Interviewer: What surface of the target does the binder cover?

Designer: A mostly helical patch on an RNA-binding protein from Bacteroidota, mixing hydrophobic and charged side chains. All structures and effects here come from computer predictions, with no experiment to confirm them.

Interviewer: The target is: MDNRGNNQTTLKEALKAMLEHYKLKGKLNQSRIRHQWEEMMGPSIANYTRDIKLYQGKLFIIIDSAPLRQELSYGKEKIKRLLNEQLGEEAIQEVIIR

The starting nanobody is: QVQLVETGGGSVQAGDSLTLSCAASERTIENLKMGWYRQVPGKEREPVAALYPLFGSTNYADSVEGRFTISRDNAKNTMYLRMSSLKPEDTAVYYCAAKESRYLLSSYTYWGQGTQVTVSS

Predicted complex (target, then binder):
Amino acid sequence: MDNRGNNQTTLKEALKAMLEHYKLKGKLNQSRIRHQWEEMMGPSIANYTRDIKLYQGKLFIIIDSAPLRQELSYGKEKIKRLLNEQLGEEAIQEVIIR
Amino acid sequence: QVQLVETGGGSVQAGDSLTLSCAASERTIENLKMGWYRQVPGKEREPVAALYPLFGSTNYADSVEGRFTISRDNAKNTMYLRMSSLKPEDTAVYYCAAKESRYLLSSYTYWGQGTQVTVSS
Repeated sequence: MDNRGNNQTTLKEALKAMLEHYKLKGKLNQSRIRHQWEEMMGPSIANYTRDIKLYQGKLFIIIDSAPLRQELSYGKEKIKRLLNEQLGEEAIQEVIIR
Repeated sequence: QVQLVETGGGSVQAGDSLTLSCAASERTIENLKMGWYRQVPGKEREPVAALYPLFGSTNYADSVEGRFTISRDNAKNTMYLRMSSLKPEDTAVYYCAAKESRYLLSSYTYWGQGTQVTVSS
């Protein structure tokens, strides 16, 4: 077995696995946020939440209430800190209320 | 780990008010979902009130809506249940609870030991 070829193939496989893990981690964190949303925010906020998306560190929260969008916009840093704390990692860099 | 201790229970008459306290230690409660539950002998423990981590969100059982108020003092690391217009049906052991989320996938609930509330006619 060629040691150069084996080492290069093994390194390529390790890098691909790490990239797939990172990609899957993002999808998993989005699913975790969605499943726990009501437990975090309460039933009122959950009822007005149309969608939650996590993409490249940006958490998009789609709210069907203009007054609630404004209220949540003042608390974006609190939302980010709480969710990252509960995820156990800095998965969210920015919260976007739409 | 969260350690919870309820105080403030006692015997009162119908129409009276009573405030329960839940002092927490080992961890701050500011970012936890907290709640009050009650249990009558021979029945399942039932939720009474919940306090969510953000925006002051609360939820109440229909039987206590408008009469009970859950609140939190983060400086004292203490949660409260103000009970007004008490009825004999409110007689129960009251428990405070704190929920710790683990990676937003699962959770563990910590319970206090309970405090008796007895409401006489």

How should I read the positions?

Designer: Numbering is sequential along each chain, rather than by an antibody scheme. Replacements always belong to the binder, and the residues they contact to the target. Each mutant is made from, and compared with, the template, meaning the best design so far.

Interviewer: What comes of Tyr52Trp in CDR2, with Ser101Gly, Tyr103Asn and Leu104Arg in CDR3?

Designer: The modelled interface deteriorates sharply, leaving no reliable pose. In the template, Tyr52 lies against the target's Glu39 and Met41 to Pro43, and Leu104 against Arg32 and Leu87. Tryptophan may be too bulky and arginine may repel Arg32, but the effects can't be separated.

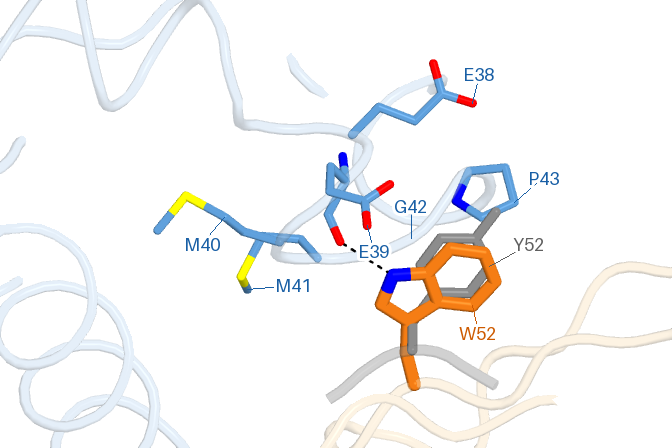
Tyr52Trp beside target residues Glu38 to Pro43, with the old side chain gray, the new one orange and the target blue. Throughout, dashed lines are the polar contacts of just the one model drawn; a bond that most other predictions lack is treated as absent in the text.

Interviewer: And Phe55Asn in CDR2, with Tyr103Phe and Leu104Gly?

Designer: This mutant ranks lower. Asn55 hydrogen-bonds to the Met41 backbone but gives up the ring's contacts with Leu72, Gly75 and Ile79. Phe103 reaches Arg32 and Leu87, while Gly104, lacking a side chain, loses its hold on both.

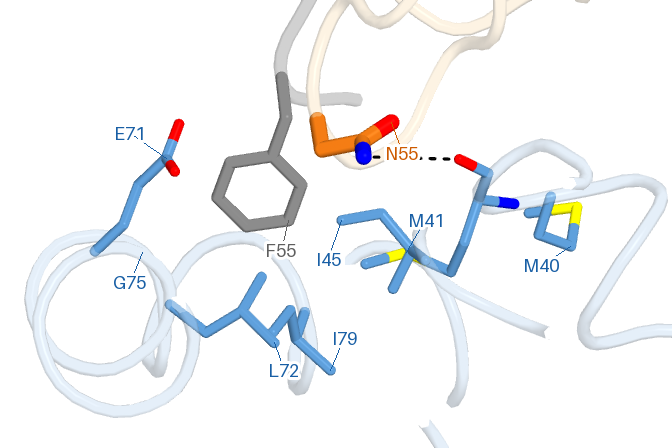
Phe55Asn near the target's Met41, Ile45, Leu72 and Ile79.

Interviewer: What about Phe55Tyr and Leu104Met?

Designer: The ranking is essentially unchanged, so the template stays. Tyr55 adds hydrogen bonds to the backbone of Leu72 and Gly75, and Met104 extends to Gln36, Leu83 and Gln86. These extra contacts bring no evident gain.

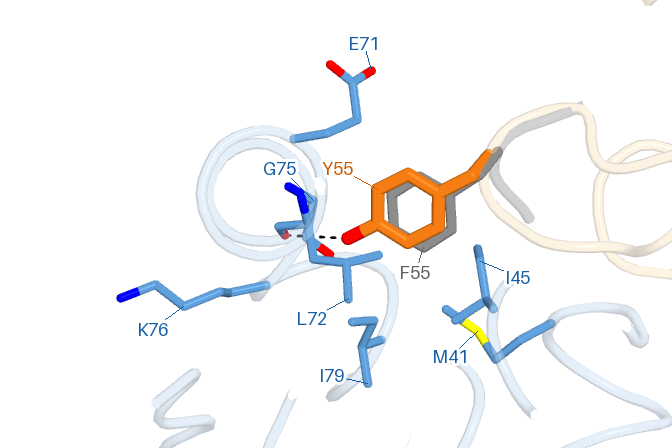
Tyrosine replacing Phe55, with the target's Met41, Leu72 and Gly75.

Interviewer: Take Glu30Asp and Asn31Asp in CDR1, with Ser101Phe and Leu105Pro in CDR3.

Designer: Predicted affinity increases, and this becomes the template. Asp30 forms a salt bridge with Lys78 where glutamate had no lasting contact, and Asp31 adds one with Arg81 while still touching Leu82. Ser101 only grazed Gln86, whereas phenylalanine rests on Glu39, Met40 and Gln86. Pro105 loses leucine's contact with Arg32. Charge pairing and added burial plausibly share the credit.

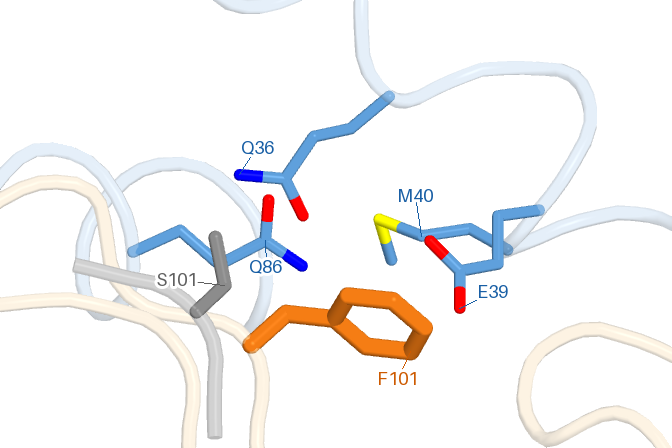
Ser101Phe among the target's Gln36, Glu39, Met40 and Gln86.

Interviewer: How do Asp30Ser, Phe55Ile and Phe101Tyr fare?

Designer: They rank worse. Tyr101 gains hydrogen bonds to Glu39, but neutral Ser30 reduces the Lys78 salt bridge to a hydrogen bond, and Ile55 no longer reaches Leu72, Gly75 or Ile79.

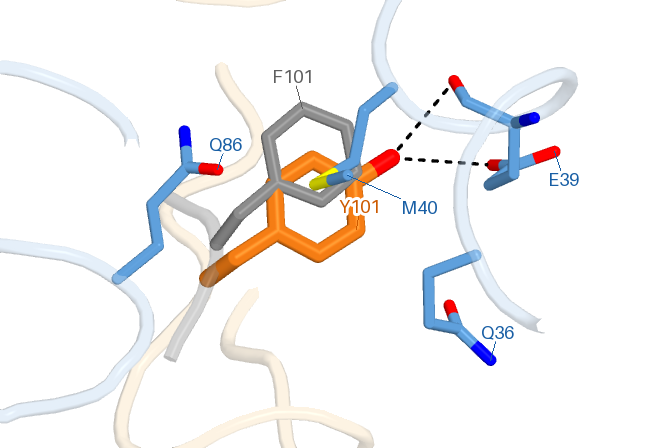
Phe101Tyr next to the target's Glu39, Met40 and Gln86.

Interviewer: And Tyr52Arg and Leu54Asn in CDR2, with Arg102Gly in CDR3?

Designer: By the model, this mutant is far less likely to bind, and its position is uncertain. Leu54 sat among Met41, Lys78, Ile79 and Leu82, a largely greasy spot that probably suits asparagine poorly. Tyr52's ring and Arg102's salt bridge to Glu85 are removed too.

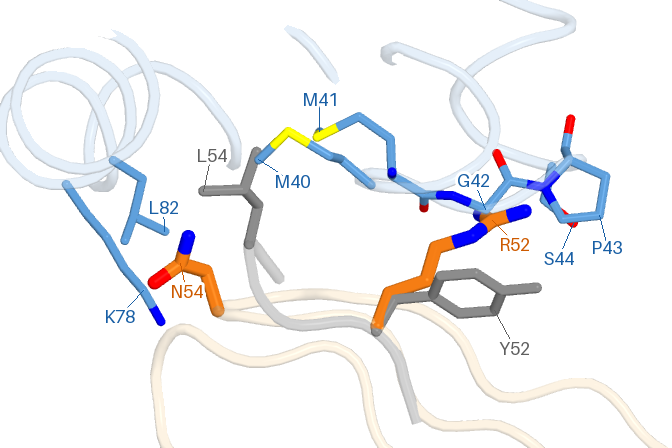
Tyr52Arg and Leu54Asn overlaid on the template's pose, near the target's Met41, Pro43 and Leu82.

Interviewer: Suppose we combine Asp31Asn, Phe55Asn, Phe101Leu and Pro105Leu.

Designer: Predicted affinity decreases. Asn31 trades the Arg81 salt bridge for a hydrogen bond to Glu85, and the binder's Arg27 and Asp30 lose their salt bridges as well. Leu101 misses Gln86, Asn55 leaves Leu72 and Ile79, and Leu105 finds no stable partner.

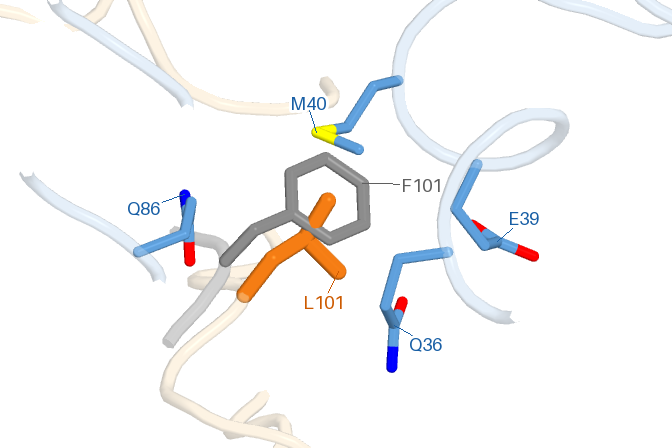
Phe101Leu with the target's Glu39, Met40 and Gln86.

Interviewer: What of Asn59Leu in CDR2 and Thr109Asp in CDR3?

Designer: The modelled interface improves, giving a new template. Asn59 only brushed Pro43, while leucine settles against it, a natural nonpolar pairing. Position 109 has no persistent contact either way, though an indirect contribution remains possible.

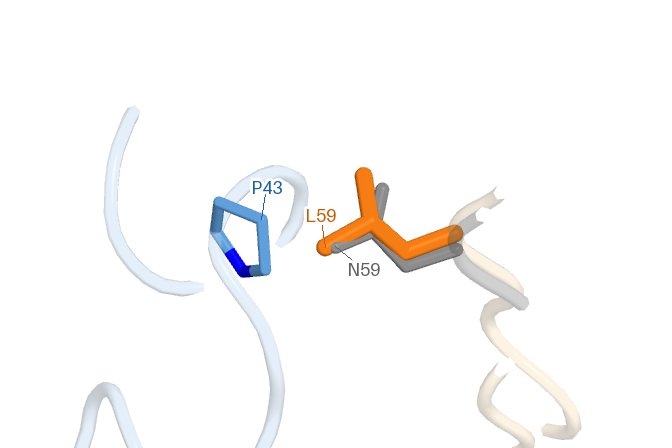
Asn59Leu beside the target's Pro43.

Interviewer: Then Ser57Asn in CDR2, with Phe101Leu and Arg102Ser?

Designer: That ranks much lower. Asn57 gains a hydrogen bond to the Met41 backbone, but Leu101 loses Gln36 and Glu39. Ser102 bonds to Gln36 through its backbone and forfeits the Glu85 salt bridge, as does the binder's Arg27. Lost packing and charge pairing probably outweigh the gains.

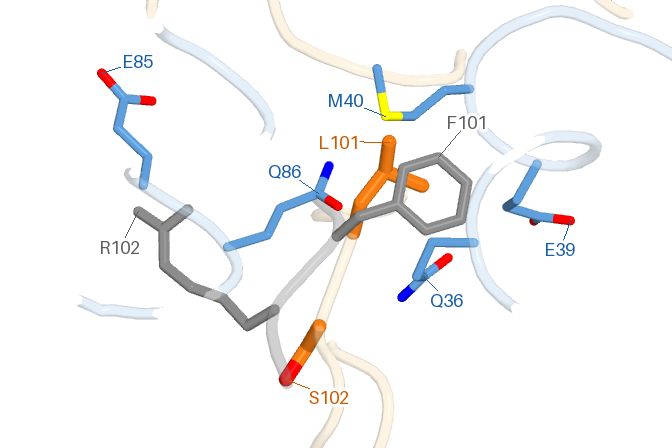
Phe101Leu and Arg102Ser near the target's Gln36, Glu39 and Glu85.

Interviewer: How about Tyr52Leu, Phe55Arg and Ser57Tyr, with Ser107Asn in CDR3?

Designer: Predicted affinity drops steeply, and no dependable pose emerges. Both serines were marginal contacts, but Tyr52 covered the turn around Gly42 and Phe55 touched Ile45, Leu72 and Ile79. Losing both rings and adding charge there may be too disruptive.

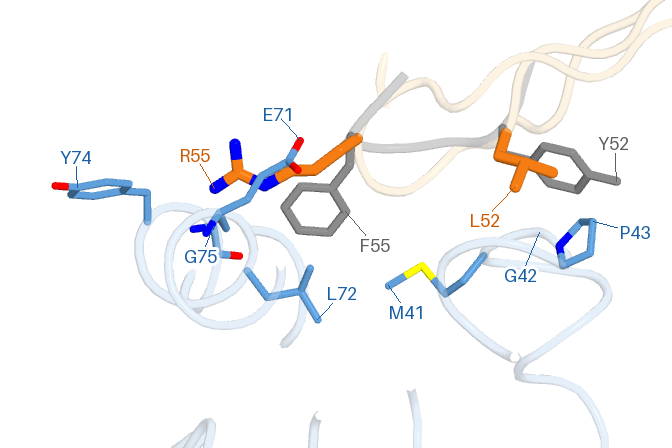
Phe55Arg and Tyr52Leu on the template's pose, by the target's Met41, Pro43 and Leu72.

Interviewer: And Thr28Ser in CDR1, Phe55Ser, and Tyr108Leu in CDR3?

Designer: This one ranks higher and takes over as template. Ser55 abandons most of the ring's contacts but hydrogen-bonds to the Met41 backbone. Elsewhere, Tyr52 gains Met40, and the binder's Lys33 replaces Lys99 in pairing with Glu39. Positions 28 and 108 stay out of steady contact. Asn55 made a similar bond in a lower-ranked mutant, so that bond alone doesn't explain the result.

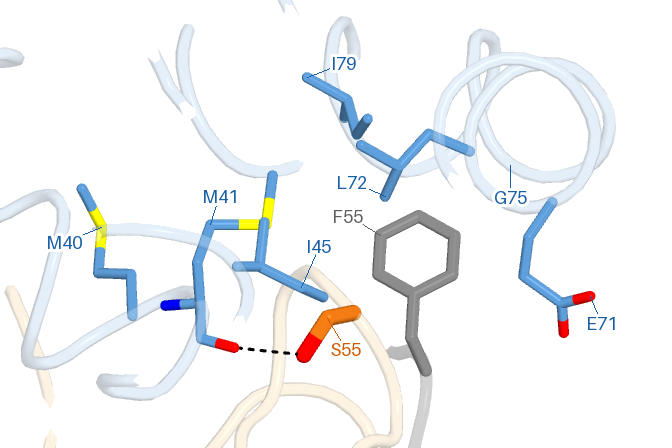
Phe55Ser with the target's Met41, Ile45, Leu72 and Ile79.

Interviewer: What happens with Tyr52His and Pro53Leu in CDR2, plus Phe101Lys and Ser107Glu?

Designer: The mutant ranks far worse, without a trustworthy pose. Tyr52, Pro53 and Phe101 all touched Met40, while Ser107 only skimmed Gln36. Changing the cover over that methionine so extensively is a plausible cause.

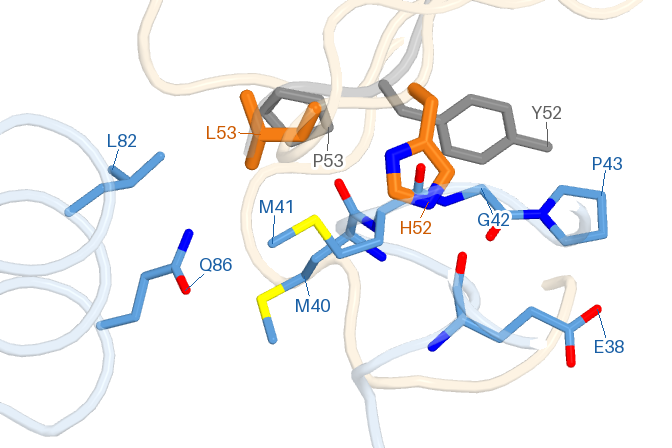
Tyr52His and Pro53Leu superimposed on the template's pose, around the target's Met40, Met41 and Pro43.

Interviewer: And Lys33His in CDR1, with Pro53Ile and Pro105Ser?

Designer: Again the modelled interface deteriorates severely, with no settled placement. Mostly neutral histidine is a poor substitute in the Glu39 salt bridge. Pro53 touched Met40, Pro105 in this template touches His35, and their rigid rings may also shape the loops.

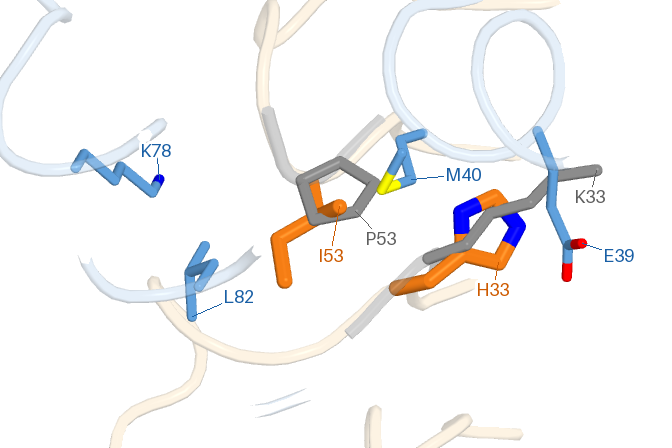
Pro53Ile and Lys33His near the target's Glu39, Met40 and Lys78.

Interviewer: What about Pro53Lys and Leu104His?

Designer: Binding becomes much less likely by the model, which can't place the nanobody with confidence. Leu104 nestled among Arg32, Ile33, Gln36, Met40, Gln86 and Leu87, where polar histidine may fit badly. Lys53 could also repel the target's Lys78.

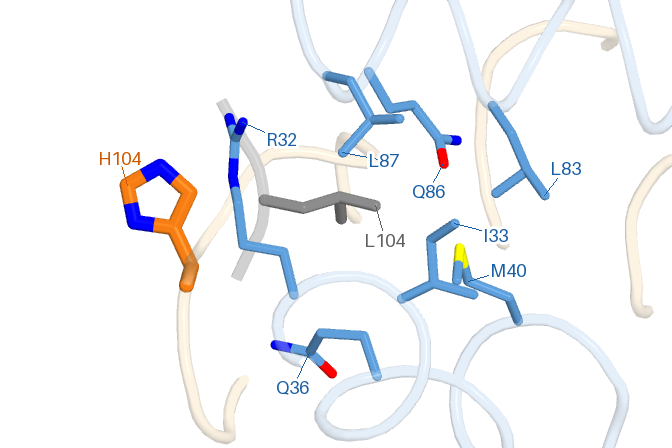
Leu104His laid onto the template's pose, amid the target's Arg32, Ile33, Met40 and Leu87.

Interviewer: How do Asp30Ser and Pro105Gly compare?

Designer: They rank far lower. Both keep their backbone hydrogen bonds, but the Lys78 salt bridge and His35 packing vanish. The binder's Leu104 also loses Ile33 and its bond to Arg32, suggesting that flexible glycine loosens CDR3.

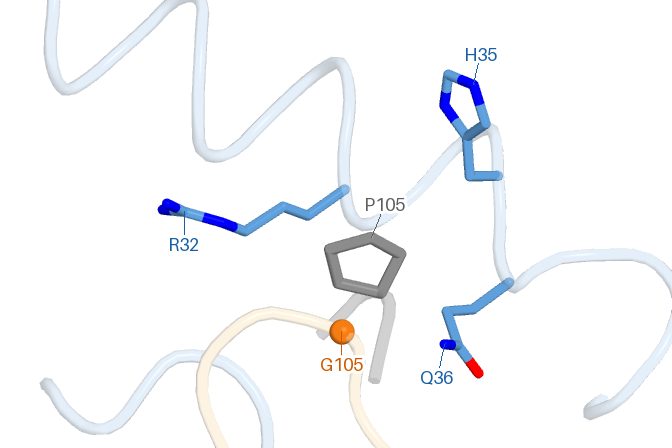
Pro105Gly alongside the target's Arg32, His35 and Gln36.

Interviewer: And Asp30Gln with Leu104Phe?

Designer: Predicted affinity falls. Gln30 retains the backbone bond to Lys78 without the salt bridge. Phe104 keeps none of leucine's contacts, perhaps because its ring doesn't fit.

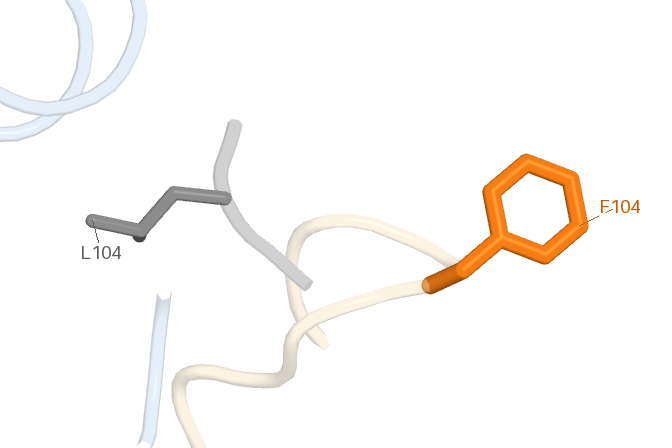
Leu104Phe with the old binder laid onto the new pose, and no target residue near enough to draw.

Interviewer: Which design is best overall?

Designer: The template carrying Thr28Ser, Glu30Asp, Asn31Asp, Phe55Ser, Asn59Leu, Ser101Phe, Leu105Pro, Tyr108Leu and Thr109Asp. It ranks far above the start, with a confidently predicted interface.

Its sequence is: QVQLVETGGGSVQAGDSLTLSCAASERSIDDLKMGWYRQVPGKEREPVAALYPLSGSTLYADSVEGRFTISRDNAKNTMYLRMSSLKPEDTAVYYCAAKEFRYLPSSLDYWGQGTQVTVSS

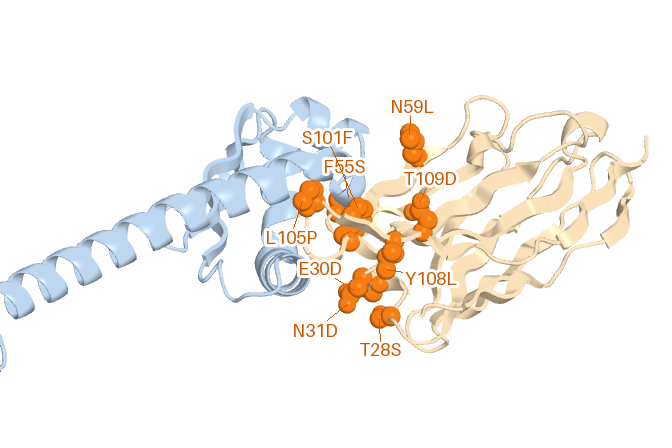
The final complex, with the target pale blue, the binder pale orange and side chains that differ from the start as orange spheres.

Interviewer: So what does this target want from a binder?

Designer: The predictions favor nonpolar cover over the target's Met40, Met41, Pro43 and nearby leucines, supplied by the binder's Tyr52, Pro53, Leu54, Leu59, Phe101 and Leu104. Methionine seems tolerated at 104, and Pro105 may steady that loop. Position 55 needn't be aromatic, since Ser55 and Ser57 can bond to the Met41 backbone.

Around that core, they favor matched charges: binder Asp30 and Asp31 facing Lys78 and Arg81, and binder Lys33 and Arg27 facing Glu39 and Glu85. They argue against replacing Tyr52 or Pro53, neutralizing Asp30, and putting glycine, polar residues or phenylalanine at 104. Every mutant combines replacements, so these single-position preferences remain inferences.